The target is YfcL, an uncharacterized protein from Escherichia coli. Its binding site is mostly helical, with nonpolar and charged side chains lying close together, and the binder is a nanobody of 116 residues.

Target sequence: MIAEFESRILALIDGMVDHASDDELFASGYLRGHLTLAIAELESGDDHSAQAVHTTVSQSLEKAIGAGELSPRDQALVTDMWENLFQQASQQ

Starting nanobody: QLQLVESGGGLVQAGGSMRLSCAASGTISNSIMGWHRQAPGKQRELVAKIFLGAMKYDDSVKGRFTISRDNTKNTVYLQMNSLKVEDTAVYYCAAISRSYPYKTYWGQGTQVTVSS

In silico complex, binder last:
Amino acid sequence: MIAEFESRILALIDGMVDHASDDELFASGYLRGHLTLAIAELESGDDHSAQAVHTTVSQSLEKAIGAGELSPRDQALVTDMWENLFQQASQQ
Amino acid sequence: QLQLVESGGGLVQAGGSMRLSCAASGTISNSIMGWHRQAPGKQRELVAKIFLGAMKYDDSVKGRFTISRDNTKNTVYLQMNSLKVEDTAVYYCAAISRSYPYKTYWGQGTQVTVSS
């Protein structure tokens, strides 16, 4: 169920915040927004797989990057964190 | 250029409460907002930071202080409870912008004095 998958990712984010660097605090907060939006979009559709979550969040990030929202450094930070969180949540 | 103005400081007895406010002259949505403090003769130290719903606190204030933000008012708050004499300091609001020019902006500071 995609709600359980979202919850796992959010728990990973919450677990890092107490000791997060400024970069990690920014990237995790940024990703939380994109994840929440992507899950809401997917819940209205037919594909509720983890791969659909990955695709939808990644496309949302690509759109924001194309709109100039993030510095090149912050683009790398957000993208790397997303892939790590996705892999960790998928192993559970 | 972002300007930050703190308010709400003053004199309070130990065990008391106080709420600080920081009004920003523009949007803070893409900034990590924070509170720092500087006691006499000491270096400025982190108290709390917030970005969106993520909040980080120095260990010395956990459970006693709460940072929050209202992006519609471009305002950040620090609720301070169970105040101790060692909380006496000038409290500064900070904005760490993740947008060009990637600067850290500081307010003028507000004095908090906790008497025993």
């Amino acid at each position: 169920m995609i709600a359980e998958f979202e919850s796992r990712i959010l728990a990973l984010i919450d677990g890092m915040v107490d000791h997060a660097s400024d970069d990690e605090l920014f990237a995790s907060g940024y990703l939380r927004g994109h994840l929440t939006l992507a899950i809401a979009e997917l819940e209205s559709g037919d594909d509720h797989s983890a791969q659909a979550v990955h695709t939808t969040v990644s496309q949302s990030l690509e759109k924001a990057i194309g709109a100039g929202e993030l510095s090149p450094r912050d683009q790398a930070l957000v993208t790397d964190m997303w892939e790590n969180l996705f892999q960790q949540a998928s192993q559970q | 250029q972002l300007q930050l103005v703190e308010s709400g400081g003053g004199l309070v007895q130990a065990g008391g409460s106080m709420r600080l406010s920081c009004a920003a002259s523009g949007t803070i949505s893409n900034s990590i907002m924070g509170w720092h403090r500087q006691a006499p003769g000491k270096q400025r130290e982190l108290v709390a930071k917030i970005f969106l719903g993520a909040m980080k606190y120095d260990d010395s204030v956990k459970g006693r202080f709460t940072i929050s933000r209202d992006n519609t008012k471009n305002t950040v708050y620090l609720q301070m409870n169970s105040l101790k004499v060692e909380d006496t300091a000038v409290y500064y609001c900070a904005a760490i912008s993740r947008s060009y020019p990637y600067k850290t902006y500081w307010g003028q500071g507000t004095q908090v004095t906790v008497s025993s």

Numbering is sequential along each chain and follows no antibody scheme. At the outset, the nanobody's binding loops (CDR1 to CDR3) meet the target between Ala20 and Tyr30 and around Asp74. All structures and outcomes here are computed, not measured. Each design is compared with the working design, the best one so far.

## Arg98 to Ile

What happens when Arg98 in CDR3 becomes Ile? The design underperforms in silico. Arg98 forms salt bridges with target Asp23 and Asp74 and rests against Phe26. Isoleucine cannot pair with those acids, which may be why the nanobody is no longer placed with confidence.

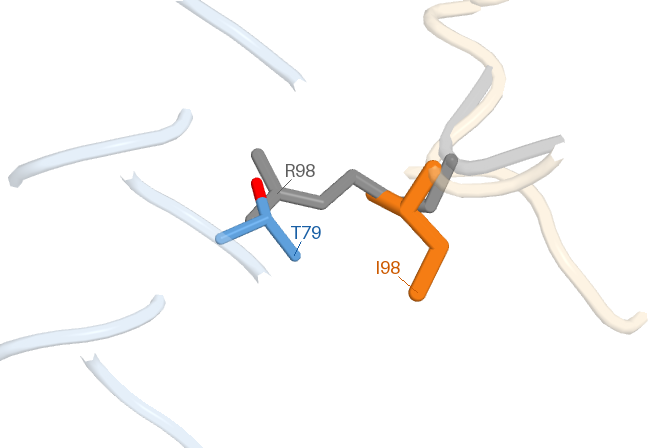
Arg98 to Ile near target Thr79, with the old binder laid onto the new pose (old side chain gray, new one orange, target residues blue). Dashes in these pictures mark polar contacts in a single prediction; the discussion ignores those that don't recur across predictions.

## Ala54 to Phe

How does swapping Ala54 to Phe in CDR2 fare? It is predicted to bind worse. Alanine only grazes target Val17 and Leu25, and phenylalanine yields no reliable pose. The rigid ring may be too bulky for the space.

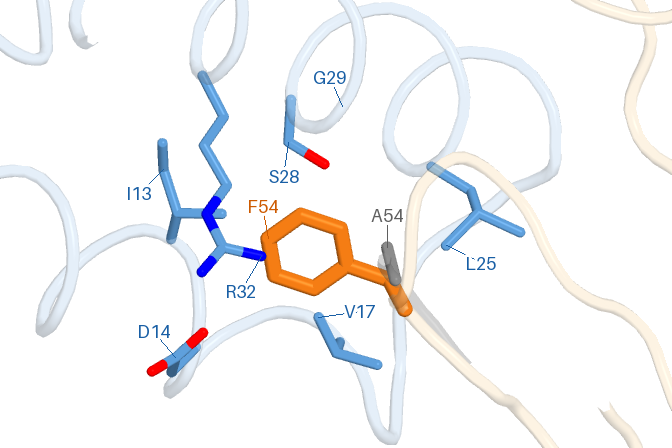
Ala54 to Phe, with target Ile13, Asp14, Val17, Leu25, Ser28, Gly29 and Arg32.

## Ile32 to Gln and Arg98 to Glu

What comes of combining Ile32 to Gln in CDR1 with Arg98 to Glu? The pair is computed to be unfavorable, and its pose is uncertain. Binder Ile32 normally lies against target Asp22. Glu98 would bring a negative charge toward target Asp23 and Asp74, so repulsion is plausible, though the two swaps cannot be judged separately.

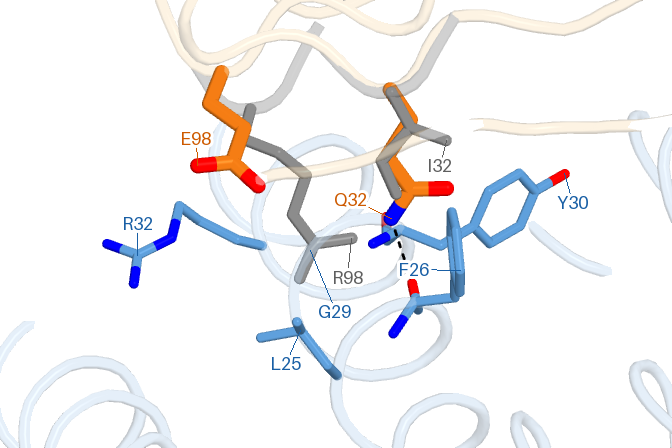
Ile32 to Gln and Arg98 to Glu, with the old binder overlaid on the new pose and target Leu25, Phe26, Gly29, Tyr30 and Arg32.

## Lys56 to Val

What does Lys56 to Val in CDR2 do? It scores far above the start and becomes the working design. Lysine hydrogen-bonds to the backbone of target Ala20, whereas valine nestles against target Val17 and Leu25. Binder Lys49 takes over the Ala20 bond, and Ala54 settles onto target Val17. A compact nonpolar side chain seems to suit this greasy patch better than a long charged one.

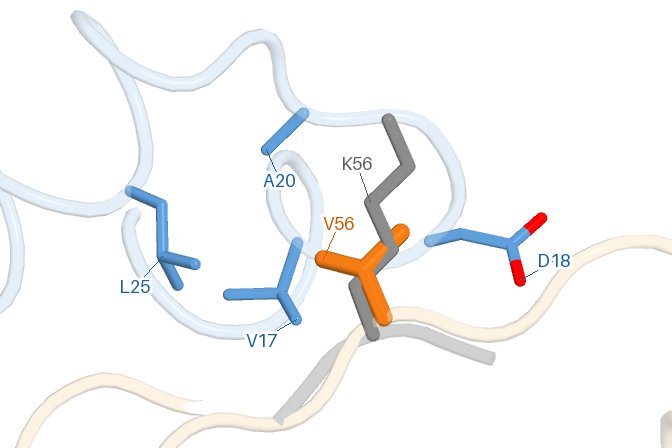
Lys56 to Val, with target Val17, Asp18, Ala20 and Leu25.

## Phe51 to Val

How does the design respond when Phe51 in CDR2 becomes Val? It is expected to be a much weaker binder. The ring covers target Leu25, Phe26 and Gly29, and with valine no dependable pose emerges. Glycine leaves a shallow hollow on a helix, which valine is probably too short to fill.

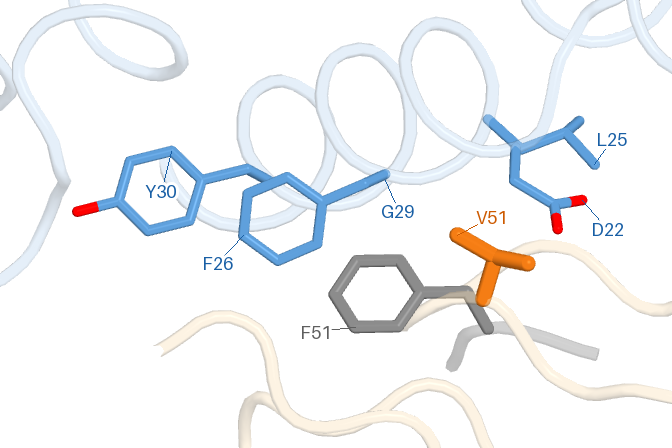
Phe51 to Val, with target Asp22, Leu25, Phe26, Gly29 and Tyr30.

## Leu52 to Arg and Gly53 to Glu

What follows from Leu52 to Arg together with Gly53 to Glu? This design outperforms the working design in silico, and both swaps are kept. Leucine leans on target Gly29, while arginine hydrogen-bonds to that residue's backbone. Glu53 brushes target Arg32, where glycine has no lasting contact. Either CDR2 swap could account for the gain.

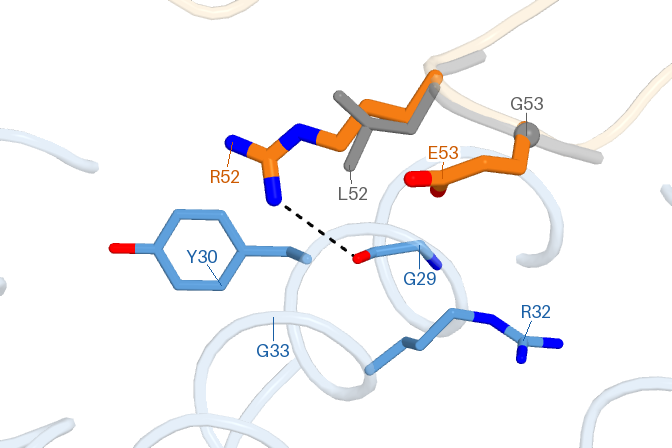
Leu52 to Arg and Gly53 to Glu, with target Gly29, Tyr30, Arg32 and Gly33.

## Ala54 to Leu

What if Ala54 becomes Leu? The design is predicted to bind better and is carried forward. Alanine reaches only target Val17, but leucine also meets Leu25, Ser28 and Gly29. Next door, binder Glu53 now lies against target Arg32 and forms a salt bridge with it. Leucine may fit the space more easily than phenylalanine, although that swap belongs to an earlier background.

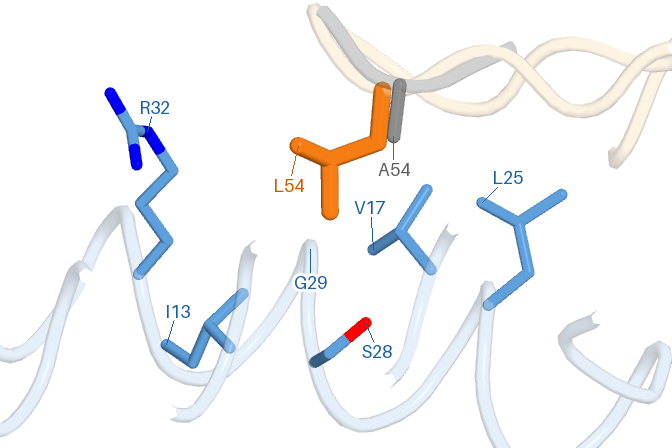
Ala54 to Leu, with target Ile13, Val17, Leu25, Ser28, Gly29 and Arg32.

## Glu53 to Asp

What is the effect of shortening Glu53 to Asp? The result scores about level with the working design, so Glu53 stays. Aspartate keeps both the packing and the salt bridge with target Arg32, suggesting that either acid can reach this flexible partner.

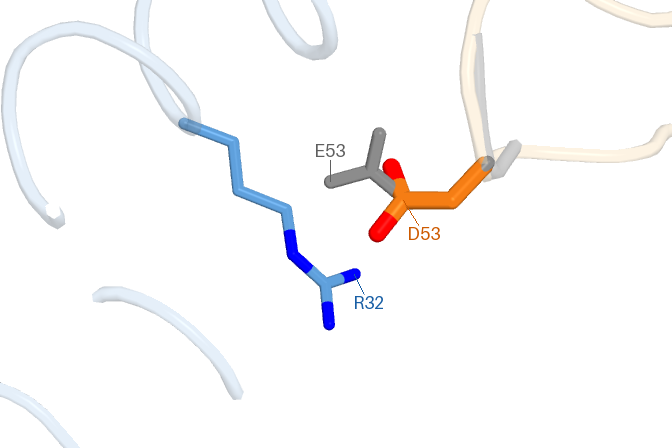
Glu53 to Asp, with target Arg32.

## Phe51 to Ile

Where does Phe51 to Ile leave the design? It scores far below the working design. Phenylalanine now spans target Leu25, Phe26, Gly29 and Tyr30, while isoleucine holds only Leu25 and Phe26. Binder Lys49 also loses its bond to target Ala20, and Glu53 its bridge to target Arg32. New packing elsewhere does not compensate, so the broad ring may help seat the whole loop.

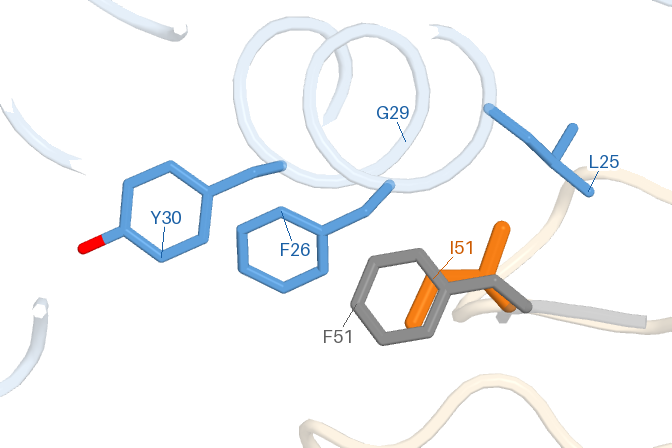
Phe51 to Ile, with target Leu25, Phe26, Gly29 and Tyr30.

## Phe51 to Ile and Val56 to Ile

How does Phe51 to Ile behave alongside Val56 to Ile? The combination is predicted to bind far worse. It gives no trustworthy pose, so whether Ile56 keeps valine's contacts with target Val17 and Leu25 is unknown. Losing the ring is probably enough to explain the drop.

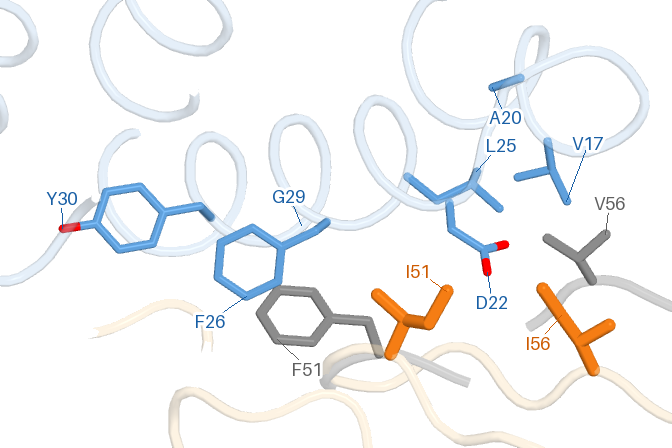
Phe51 to Ile and Val56 to Ile, with target Val17, Ala20, Asp22, Leu25, Phe26, Gly29 and Tyr30.

## Phe51 to Val and Tyr102 to Thr

And Phe51 to Val with Tyr102 to Thr? This design underperforms by a wide margin in silico and cannot be positioned reliably. It removes both the ring over target Gly29 and the CDR3 tyrosine that touches target Ser71. Since Val51 is already costly alone, the result says little about Tyr102.

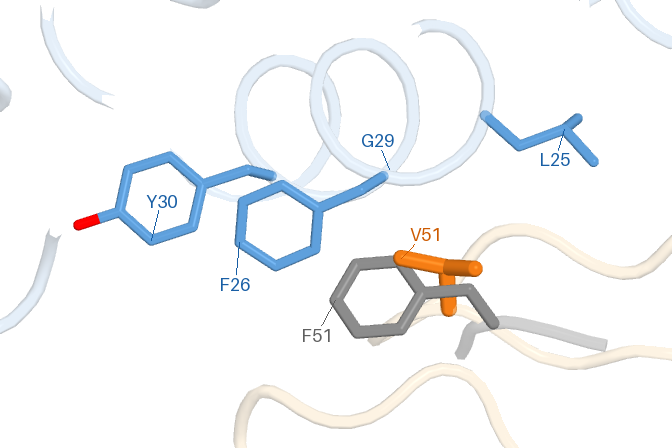
Phe51 to Val, with target Leu25, Phe26, Gly29 and Tyr30.

## Lys49 to Met

What results from swapping Lys49 to Met in CDR2? The swap is computed to be highly unfavorable. Lysine forms a salt bridge with target Asp22, bonds to the Ala20 backbone and lies along Leu25. With methionine the pose is in doubt. It has a similar length but no charged tip, so the polar contacts appear to matter.

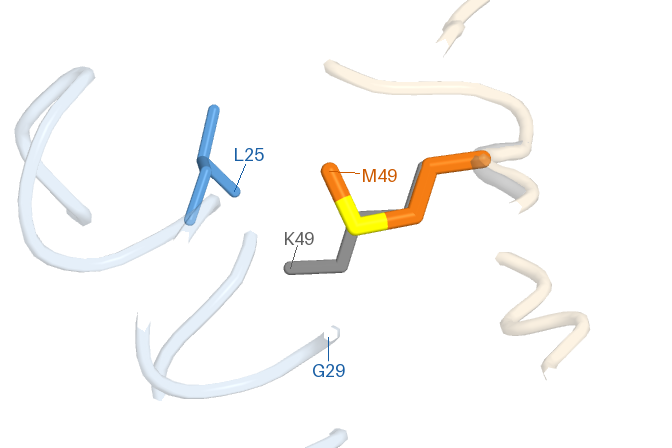
Lys49 to Met, with the old binder superimposed on the new pose and target Leu25 and Gly29.

## Arg52 to Phe

How does Arg52 to Phe compare? It is expected to give a weaker binder. In the working design, arginine rests on target Tyr30. Phenylalanine sits on Gly29 instead, and binder Glu53 stops packing against target Arg32. The stiff ring may disturb its neighbor, but the contacts offer only a partial explanation.

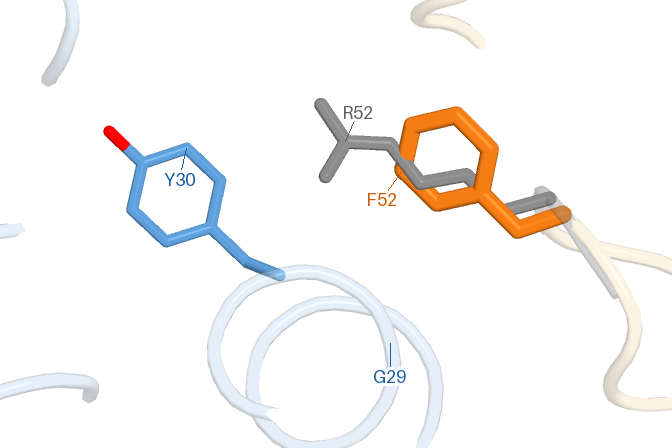
Arg52 to Phe, with target Gly29 and Tyr30.

## Ile96 to Arg

What does Ile96 to Arg in CDR3 bring? Predicted binding is essentially unchanged, and Ile96 stays. Isoleucine hardly reaches target Asp22, whereas arginine forms a salt bridge with it. Losses elsewhere may offset this, including binder Val56's contact with target Val17 and binder Asp59's hydrogen bond to target His19.

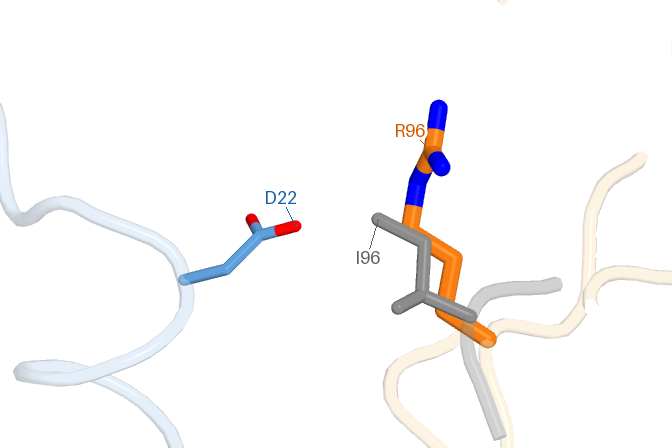
Ile96 to Arg, with target Asp22.

## Arg52 to Leu and Glu53 to Gly

What happens when Arg52 returns to Leu and Glu53 to Gly? The design scores on a par with the working design, which is retained. Leu52 trades target Tyr30 for Gly29, and its backbone hydrogen-bonds to target Arg32. The salt bridge from position 53 disappears, but binder Leu54 gains contact with that same arginine. With Leu54 present, the charged pair seems dispensable.

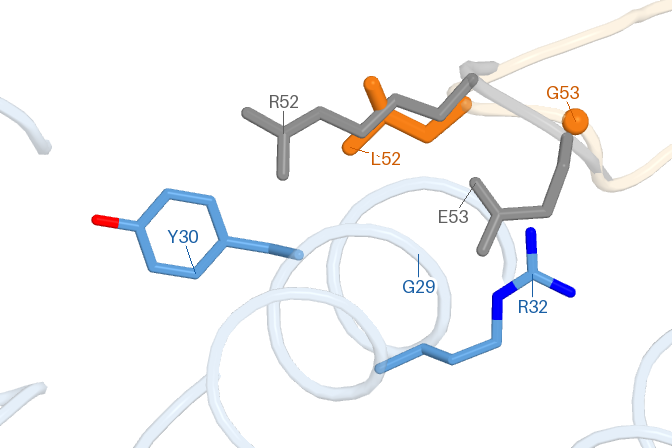
Arg52 to Leu and Glu53 to Gly, with target Gly29, Tyr30 and Arg32.

## Glu53 to Tyr

How does Glu53 to Tyr turn out? It scores below the working design. Glutamate pairs with target Arg32, but tyrosine finds no stable partner, and binder Leu54 loses touch with target Leu25. Because glycine is tolerated here alongside Leu52, the cost may come from tyrosine's bulk as much as from the missing charge.

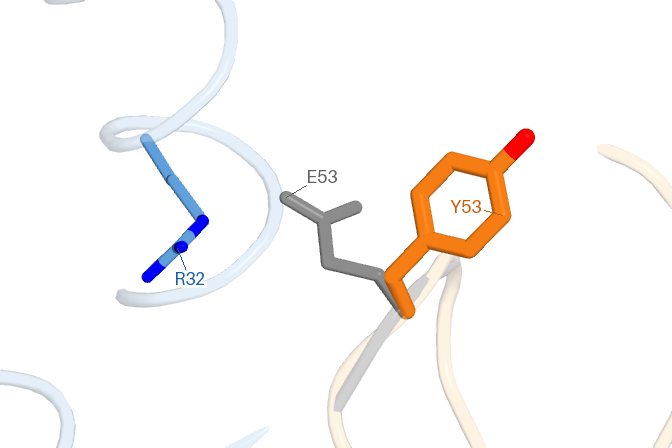
Glu53 to Tyr, with target Arg32.

## What this target wants

The best design overall carries Leu52 to Arg, Gly53 to Glu, Ala54 to Leu and Lys56 to Val. It is predicted to bind far better than the start, with a confidently modelled interface.

Final nanobody: QLQLVESGGGLVQAGGSMRLSCAASGTISNSIMGWHRQAPGKQRELVAKIFRELMVYDDSVKGRFTISRDNTKNTVYLQMNSLKVEDTAVYYCAAISRSYPYKTYWGQGTQVTVSS

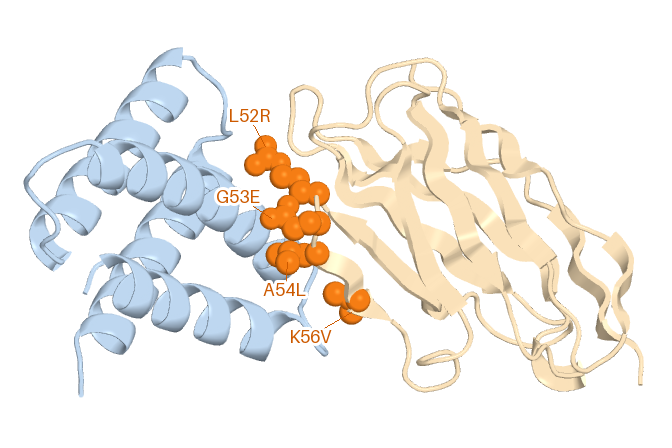
The final complex, with the target pale blue, the binder pale orange and the side chains that differ from the start as orange spheres.

The predictions favor a CDR2 that covers the target's nonpolar patch around Val17, Leu25, Phe26 and Gly29. That means the aromatic ring of Phe51, a flexible aliphatic side chain such as Leu at 54, and a compact nonpolar one such as Val at 56. They also favor positive charges facing the target's acids, with binder Lys49 at Asp22 and binder Arg98 at Asp23 and Asp74.

Binder positions 52 and 53 allow more choice: Arg with either acid, or Leu with Gly, score alike once Leu54 is present. An extra salt bridge from position 96 brings no computed gain. The predictions argue against Val or Ile at 51, against the aromatic swaps tried at 52, 53 and 54, and against removing the positive charge at 49 or 98.